# Designing a nanobody against a Pam3 gp18 domain-containing protein

The target is a protein from Eubacteriales containing a cyanophage baseplate Pam3 plug gp18 domain; the sequence used may be just one domain of it.

Target sequence: MTGYLLPVTGETWQVMTLDLSIGGEPFHAQAELRYLPAADQWFFSLWDHAAGELLVNMIPLICSRGEMNDLLRPFRHLRNGKGAGSLLCLRGTEEPSTRDPAGENLAEFRLLFLDEIPDEN

Starting nanobody: QVQLQESGGGLVQAGGSLRLSCAVSGITSLPLEMYWYRQAPGKQRELVAIIVLGRWGVYADSAKGRFTISRDNTKNTVYLQMDNLKPEDTAVYYCNAVLGDDNYWGQGTQVTVSS

The site combined the target's strand residues M1–L5, L88, L90, R91, R110, L112 and L114 with loop residues R65–M68, G92, T93 and D115–P118. Numbering runs sequentially along each chain, without an antibody scheme. All structures and outcomes came from prediction, and no binding was measured. Every swap was made in the nanobody and judged against the current lead, initially the starting sequence.

## 1. L53→I and N103→H

With L53→I in CDR2 and N103→H in CDR3, the design ranked about level with the start. Isoleucine covered the target's M68 and P118, as leucine had. N103 had only grazed the target's R91 and E94, whereas histidine lay against T93 and E94 and hydrogen-bonded to the T93 backbone. These additions brought no net gain, and neither swap was kept.

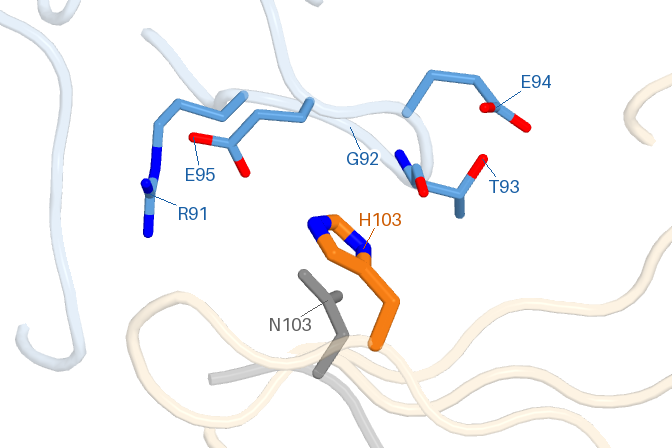
N103→H beside target residues R91–E95, with the old side chain gray, the new one orange and the target blue. Each close-up shows one of several predicted models, with close polar atoms joined by dashes; the description keeps to bonds found in a majority of the models.

## 2. L32→R and I50→K

The design combining L32→R in CDR1 with I50→K in CDR2 ranked far worse, and no reliable pose emerged. L32 had skimmed the target's G66–M68, while I50 had rested on its L112. Placing a charge against that leucine may have been costly, although the arginine could also have contributed.

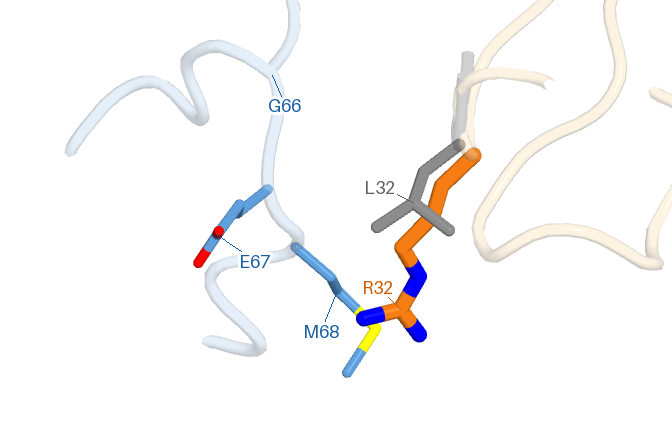
L32→R near target G66, E67 and M68, with the variant laid onto the earlier pose.

## 3. D101→Y

Alone, D101→Y in CDR3 left the ranking essentially unchanged. Aspartate had formed a salt bridge with the target's R65, and tyrosine leaned against the same arginine. Aromatic rings often sit well beside arginine, so one interaction plausibly replaced the other. The current lead kept D101.

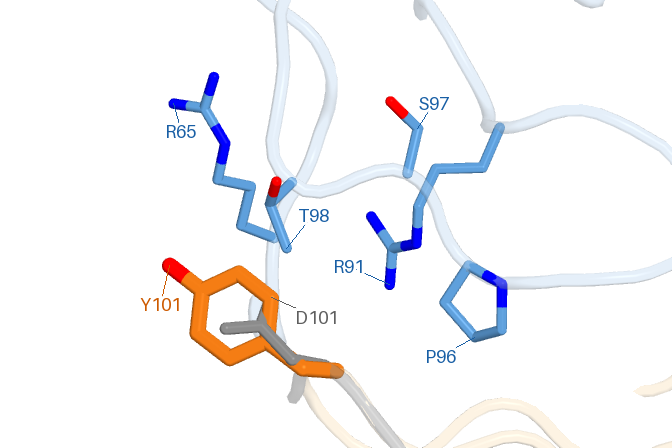
D101→Y with target R65, R91 and P96–T98.

## 4. W56→Y and N103→E

Pairing W56→Y in CDR2 with N103→E in CDR3 was computed to be unfavorable. The model could not place this nanobody with confidence. W56 had spread across the target's M1, T2, L114, E116 and P118 and hydrogen-bonded to D115, while N103 had made little contact. A smaller ring may have covered that patch poorly, but the two effects could not be separated.

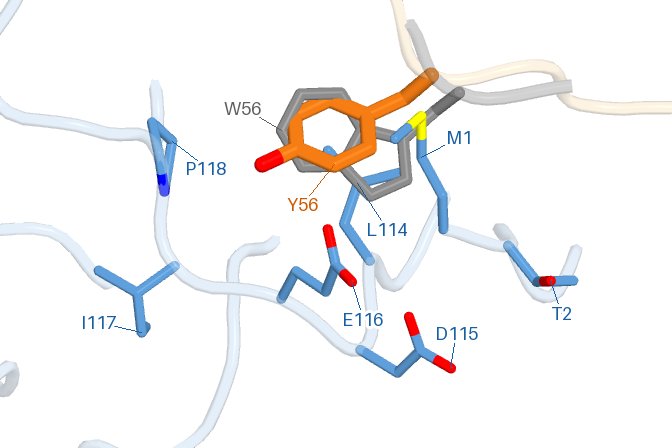
W56→Y among target M1, T2 and L114–P118.

## 5. L32→N and G57→A

After L32→N in CDR1 and G57→A in CDR2, the modelled interface improved. Residue 32 stayed peripheral, with asparagine just brushing the target's M68. G57 had hovered near the target's M1–G3, but A57 formed a backbone-to-backbone hydrogen bond with G3. Alanine is less flexible than glycine and may have steadied CDR2 against that strand. Neither swap was tested alone, and both entered the current lead.

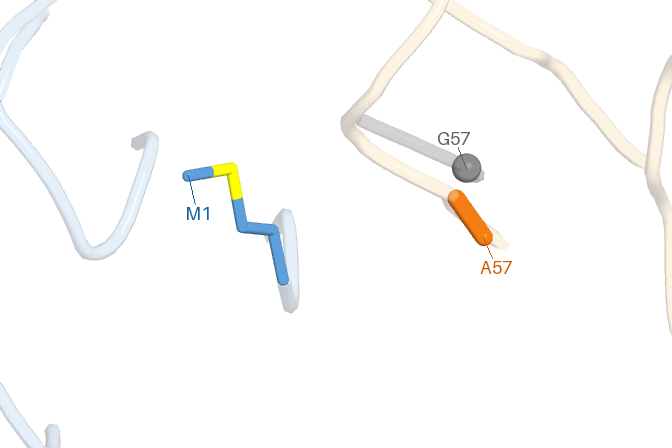
G57→A next to target M1.

## 6. Y35→V and L53→N

This design carried Y35→V in CDR1 and L53→N in CDR2, and it ranked worse. Y35 had lain against the target's G92, and L53 against M68 and P118; neither replacement held a lasting contact. The nanobody's Y37 and N96 also lost touch with target T93. Short, polar asparagine was probably a poor match for a nonpolar methionine and proline.

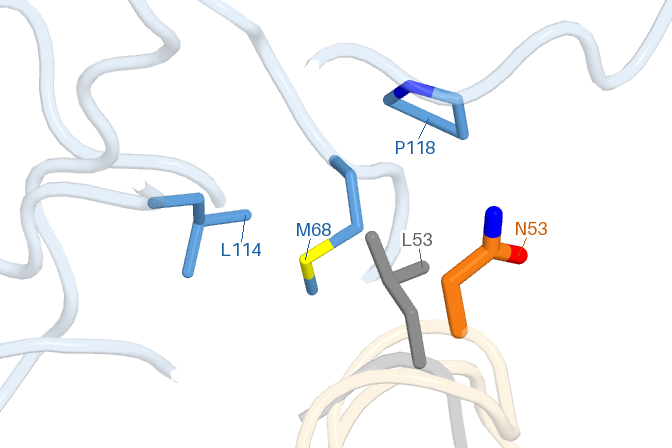
L53→N with target M68, L114 and P118.

## 7. L53→S and N103→E

With L53→S in CDR2 and N103→E in CDR3, the modelled interface deteriorated sharply. Serine still reached the target's M68, but not P118. Glutamate exchanged asparagine's contacts with target T93 for a salt bridge to R91. The pose shifted, and the nanobody's I50 moved from target L112 to L90. The new charge pair evidently did not make up for the losses.

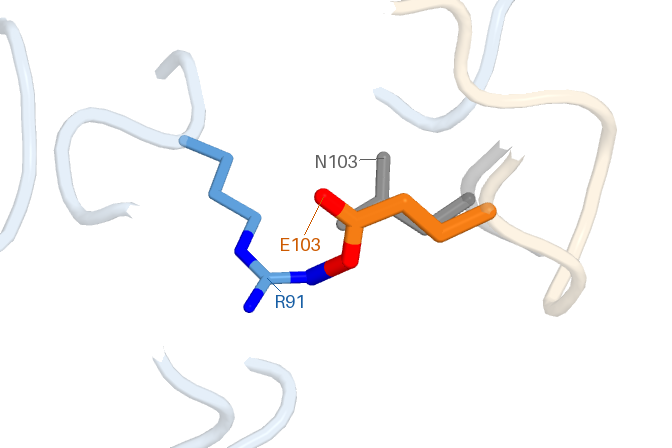
N103→E and target R91, with the old binder laid onto the new pose.

## 8. E33→D and L53→D

Introducing E33→D in CDR1 and L53→D in CDR2 was computed to be strongly unfavorable. E33 had rested on the target's M68 and L90, but the shorter aspartate scarcely reached L90. D53 retained target M68 and lost P118, putting a charge where a nonpolar group had been. Nearby, the nanobody's R55 lost its salt bridge to target D119, and A57 its backbone bond to G3, suggesting that CDR2 had loosened.

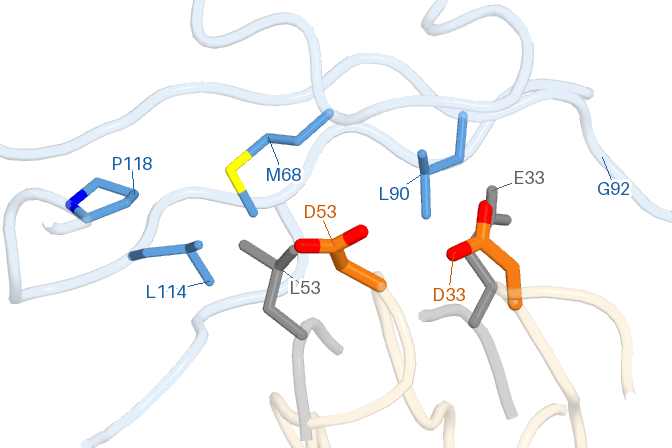
E33→D and L53→D with target M68, L90, L114 and P118.

## 9. W56→Y and V98→I

W56→Y in CDR2, together with V98→I in CDR3, ranked worse than the current lead. Tyrosine kept the target's M1, L114 and E116 but gave up T2, P118 and the hydrogen bond to D115. Residue 98 barely met target R91 in either form. The backbone bond from the nanobody's A57 to target G3 also vanished. Reduced coverage at 56 was a plausible cause.

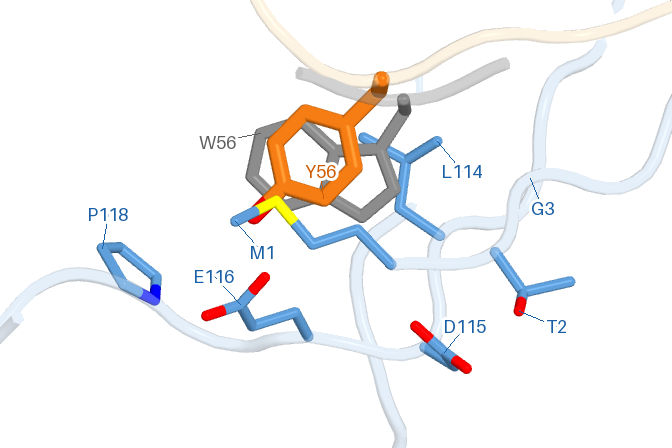
W56→Y with target M1–G3, L114–E116 and P118.

## 10. D102→V

The single swap D102→V in CDR3 was computed to be roughly neutral. Both side chains only grazed the target's R91, so the acid apparently contributed little despite the nearby positive charge. The swap was not retained.

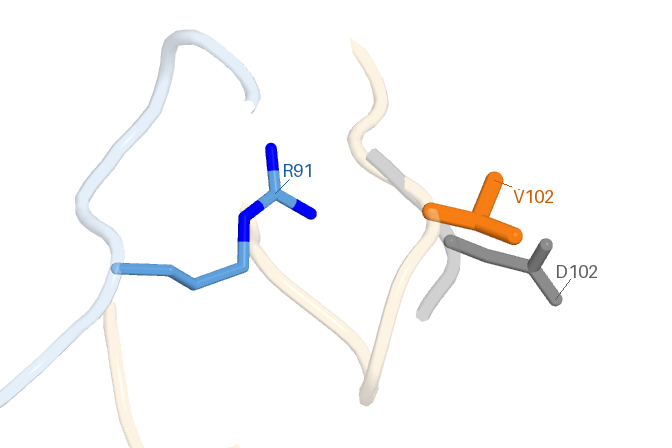
D102→V beside target R91.

## 11. R55→N and W56→Y

When CDR2 received both R55→N and W56→Y, the modelled interface deteriorated. R55 had touched the target's M1 and formed a salt bridge with D119, whereas asparagine found no stable partner. Y56 hydrogen-bonded to target D115 and E116 but lacked tryptophan's packing against T2 and P118. Added hydrogen bonds did not appear to offset the lost surface and charge pair.

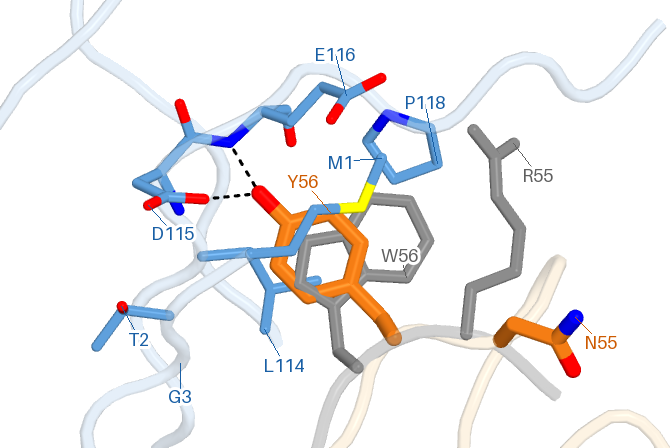
R55→N and W56→Y with target M1–G3, L114–E116 and P118.

## 12. Y35→S and N103→H

Combining Y35→S in CDR1 with N103→H in CDR3 gave a design that ranked better. Serine surrendered tyrosine's contact with the target's G92. Histidine lay against target R91 and T93 and hydrogen-bonded to the backbone of G92, where asparagine had bonded to that of T93. In CDR2, L53 reached target I117, while R55 and W56 gained bonds to the backbones of M1 and D115, respectively.

Both swaps joined the current lead. Histidine had brought no net gain in design 1, and shrinking residue 35 had accompanied a decline in design 6, so the benefit may have depended on this combination.

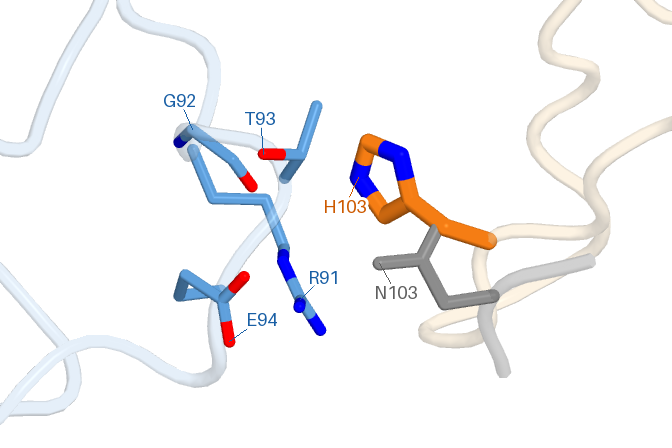
N103→H against target R91–E94.

## 13. L53→F and Y59→L

The CDR2 pair L53→F and Y59→L was computed to be unfavorable. Phenylalanine kept the target's M68 and traded I117 for L114 and P118, while L59 lost tyrosine's faint contact with L5. The nanobody's W56 also lost its packing and backbone bond at target D115. The bulkier ring at 53 may have disturbed this neighbor.

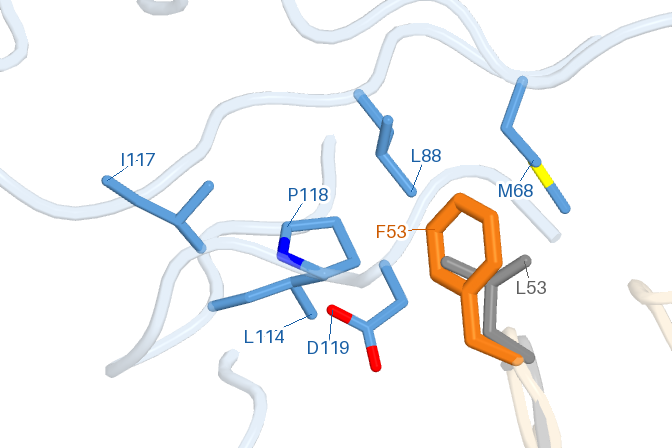
L53→F with target M68, L88, L114 and I117–D119.

## 14. A57→V and V58→T

With A57→V and V58→T, both in CDR2, the design ranked far worse. V57 kept the backbone bond to the target's G3 but lost the one A57 had by then made to M1. T58 hydrogen-bonded to the G3 backbone and still touched L112, yet lost valine's contacts with Y4 and L5. The nanobody's I50 also left target L112. Extra bulk at 57, polarity at 58, or both may have spoiled the fit along the strand.

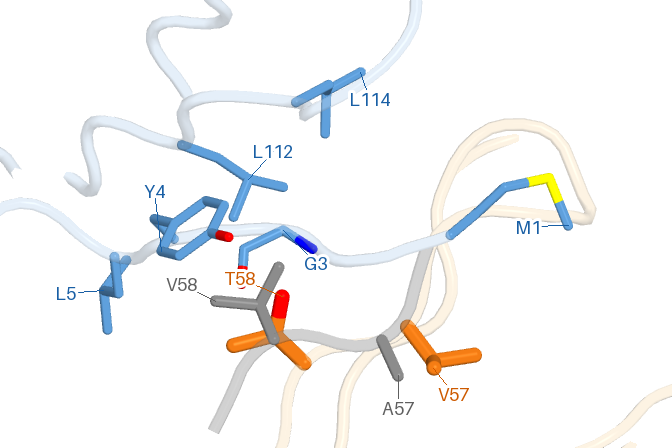
A57→V and V58→T with target M1, G3–L5, L112 and L114.

## 15. E33→Q and I50→Y

The swaps E33→Q in CDR1 and I50→Y in CDR2 were computed to be highly unfavorable, leaving no dependable pose. In the current lead, E33 only skimmed the target's M68 and L90, while I50 sat on L112. Tyrosine may have been too large there, though the lost charge at 33 could also have mattered.

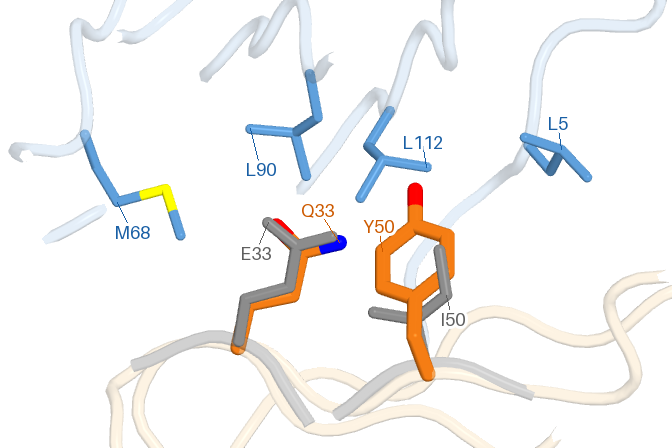
E33→Q and I50→Y with target L5, M68, L90 and L112, the variant laid onto the earlier pose.

## 16. W56→Y and V58→Y

Following W56→Y and V58→Y in CDR2, the modelled interface deteriorated severely. Y56 lost tryptophan's contacts with the target's D115 and bonded to the I117 backbone instead. Y58 kept target G3, L5 and L112 but lost Y4. The nanobody's I50 came off target L112, and R55 lost its backbone bond to M1, consistent with a large ring at 58 pushing CDR2 out of place.

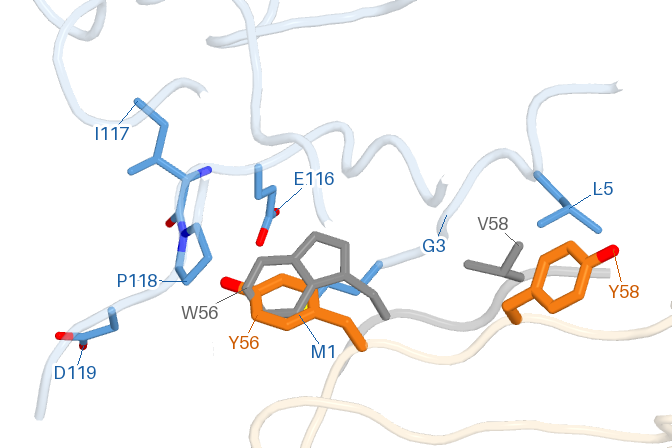
W56→Y and V58→Y with target M1, G3, L5 and E116–D119.

## 17. L30→P

On its own, L30→P in CDR1 ranked better and was kept. Neither residue had a persistent contact with the target, so the effect was presumably indirect. The nanobody's N32 gained a hydrogen bond to the backbone of target G66, E33 a salt bridge with R110, and V52 a contact with L114. Proline restricts the backbone and may have positioned CDR1 for these interactions.

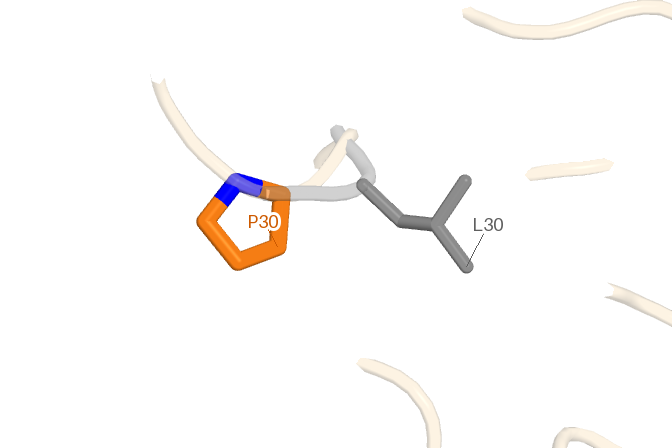
L30→P, with no target residue close enough to be drawn.

## The final design

The best design carried L30→P, L32→N, Y35→S, G57→A and N103→H. It ranked far better than the start, and its interface was predicted with confidence.

Final nanobody: QVQLQESGGGLVQAGGSLRLSCAVSGITSPPNEMSWYRQAPGKQRELVAIIVLGRWAVYADSAKGRFTISRDNTKNTVYLQMDNLKPEDTAVYYCNAVLGDDHYWGQGTQVTVSS

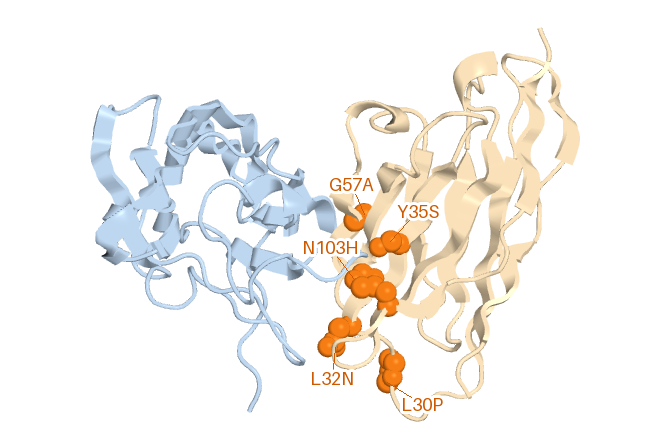
The whole final complex, with the target pale blue, the nanobody pale orange and side chains that differ from the start as orange spheres.

## What this target wants from a binder

The predictions favored a largely nonpolar CDR2 as the core of the interface. They preferred compact aliphatic side chains at 50 and 58 against target L112, leucine or possibly isoleucine at 53 against M68, and tryptophan at 56 across M1 and the L114–P118 region. A small alanine at 57 suited backbone pairing with the target's first strand, alongside R55.

Around that core, they favored proline at 30, with N32 reaching target G66 and E33 pairing with R110. Serine at 35 was favored together with histidine at 103, which lay against target R91–T93. Position 101 accepted aspartate or tyrosine beside target R65, and 102 tolerated valine.

The models argued against lysine or tyrosine at 50, polar or aromatic residues at 53, tyrosine at 56, threonine or tyrosine at 58, and glutamate at 103. Each was tested only alongside another swap, so these cautions are inferences. Overall, new hydrogen bonds and salt bridges were not predicted to compensate for a poorer CDR2 fit.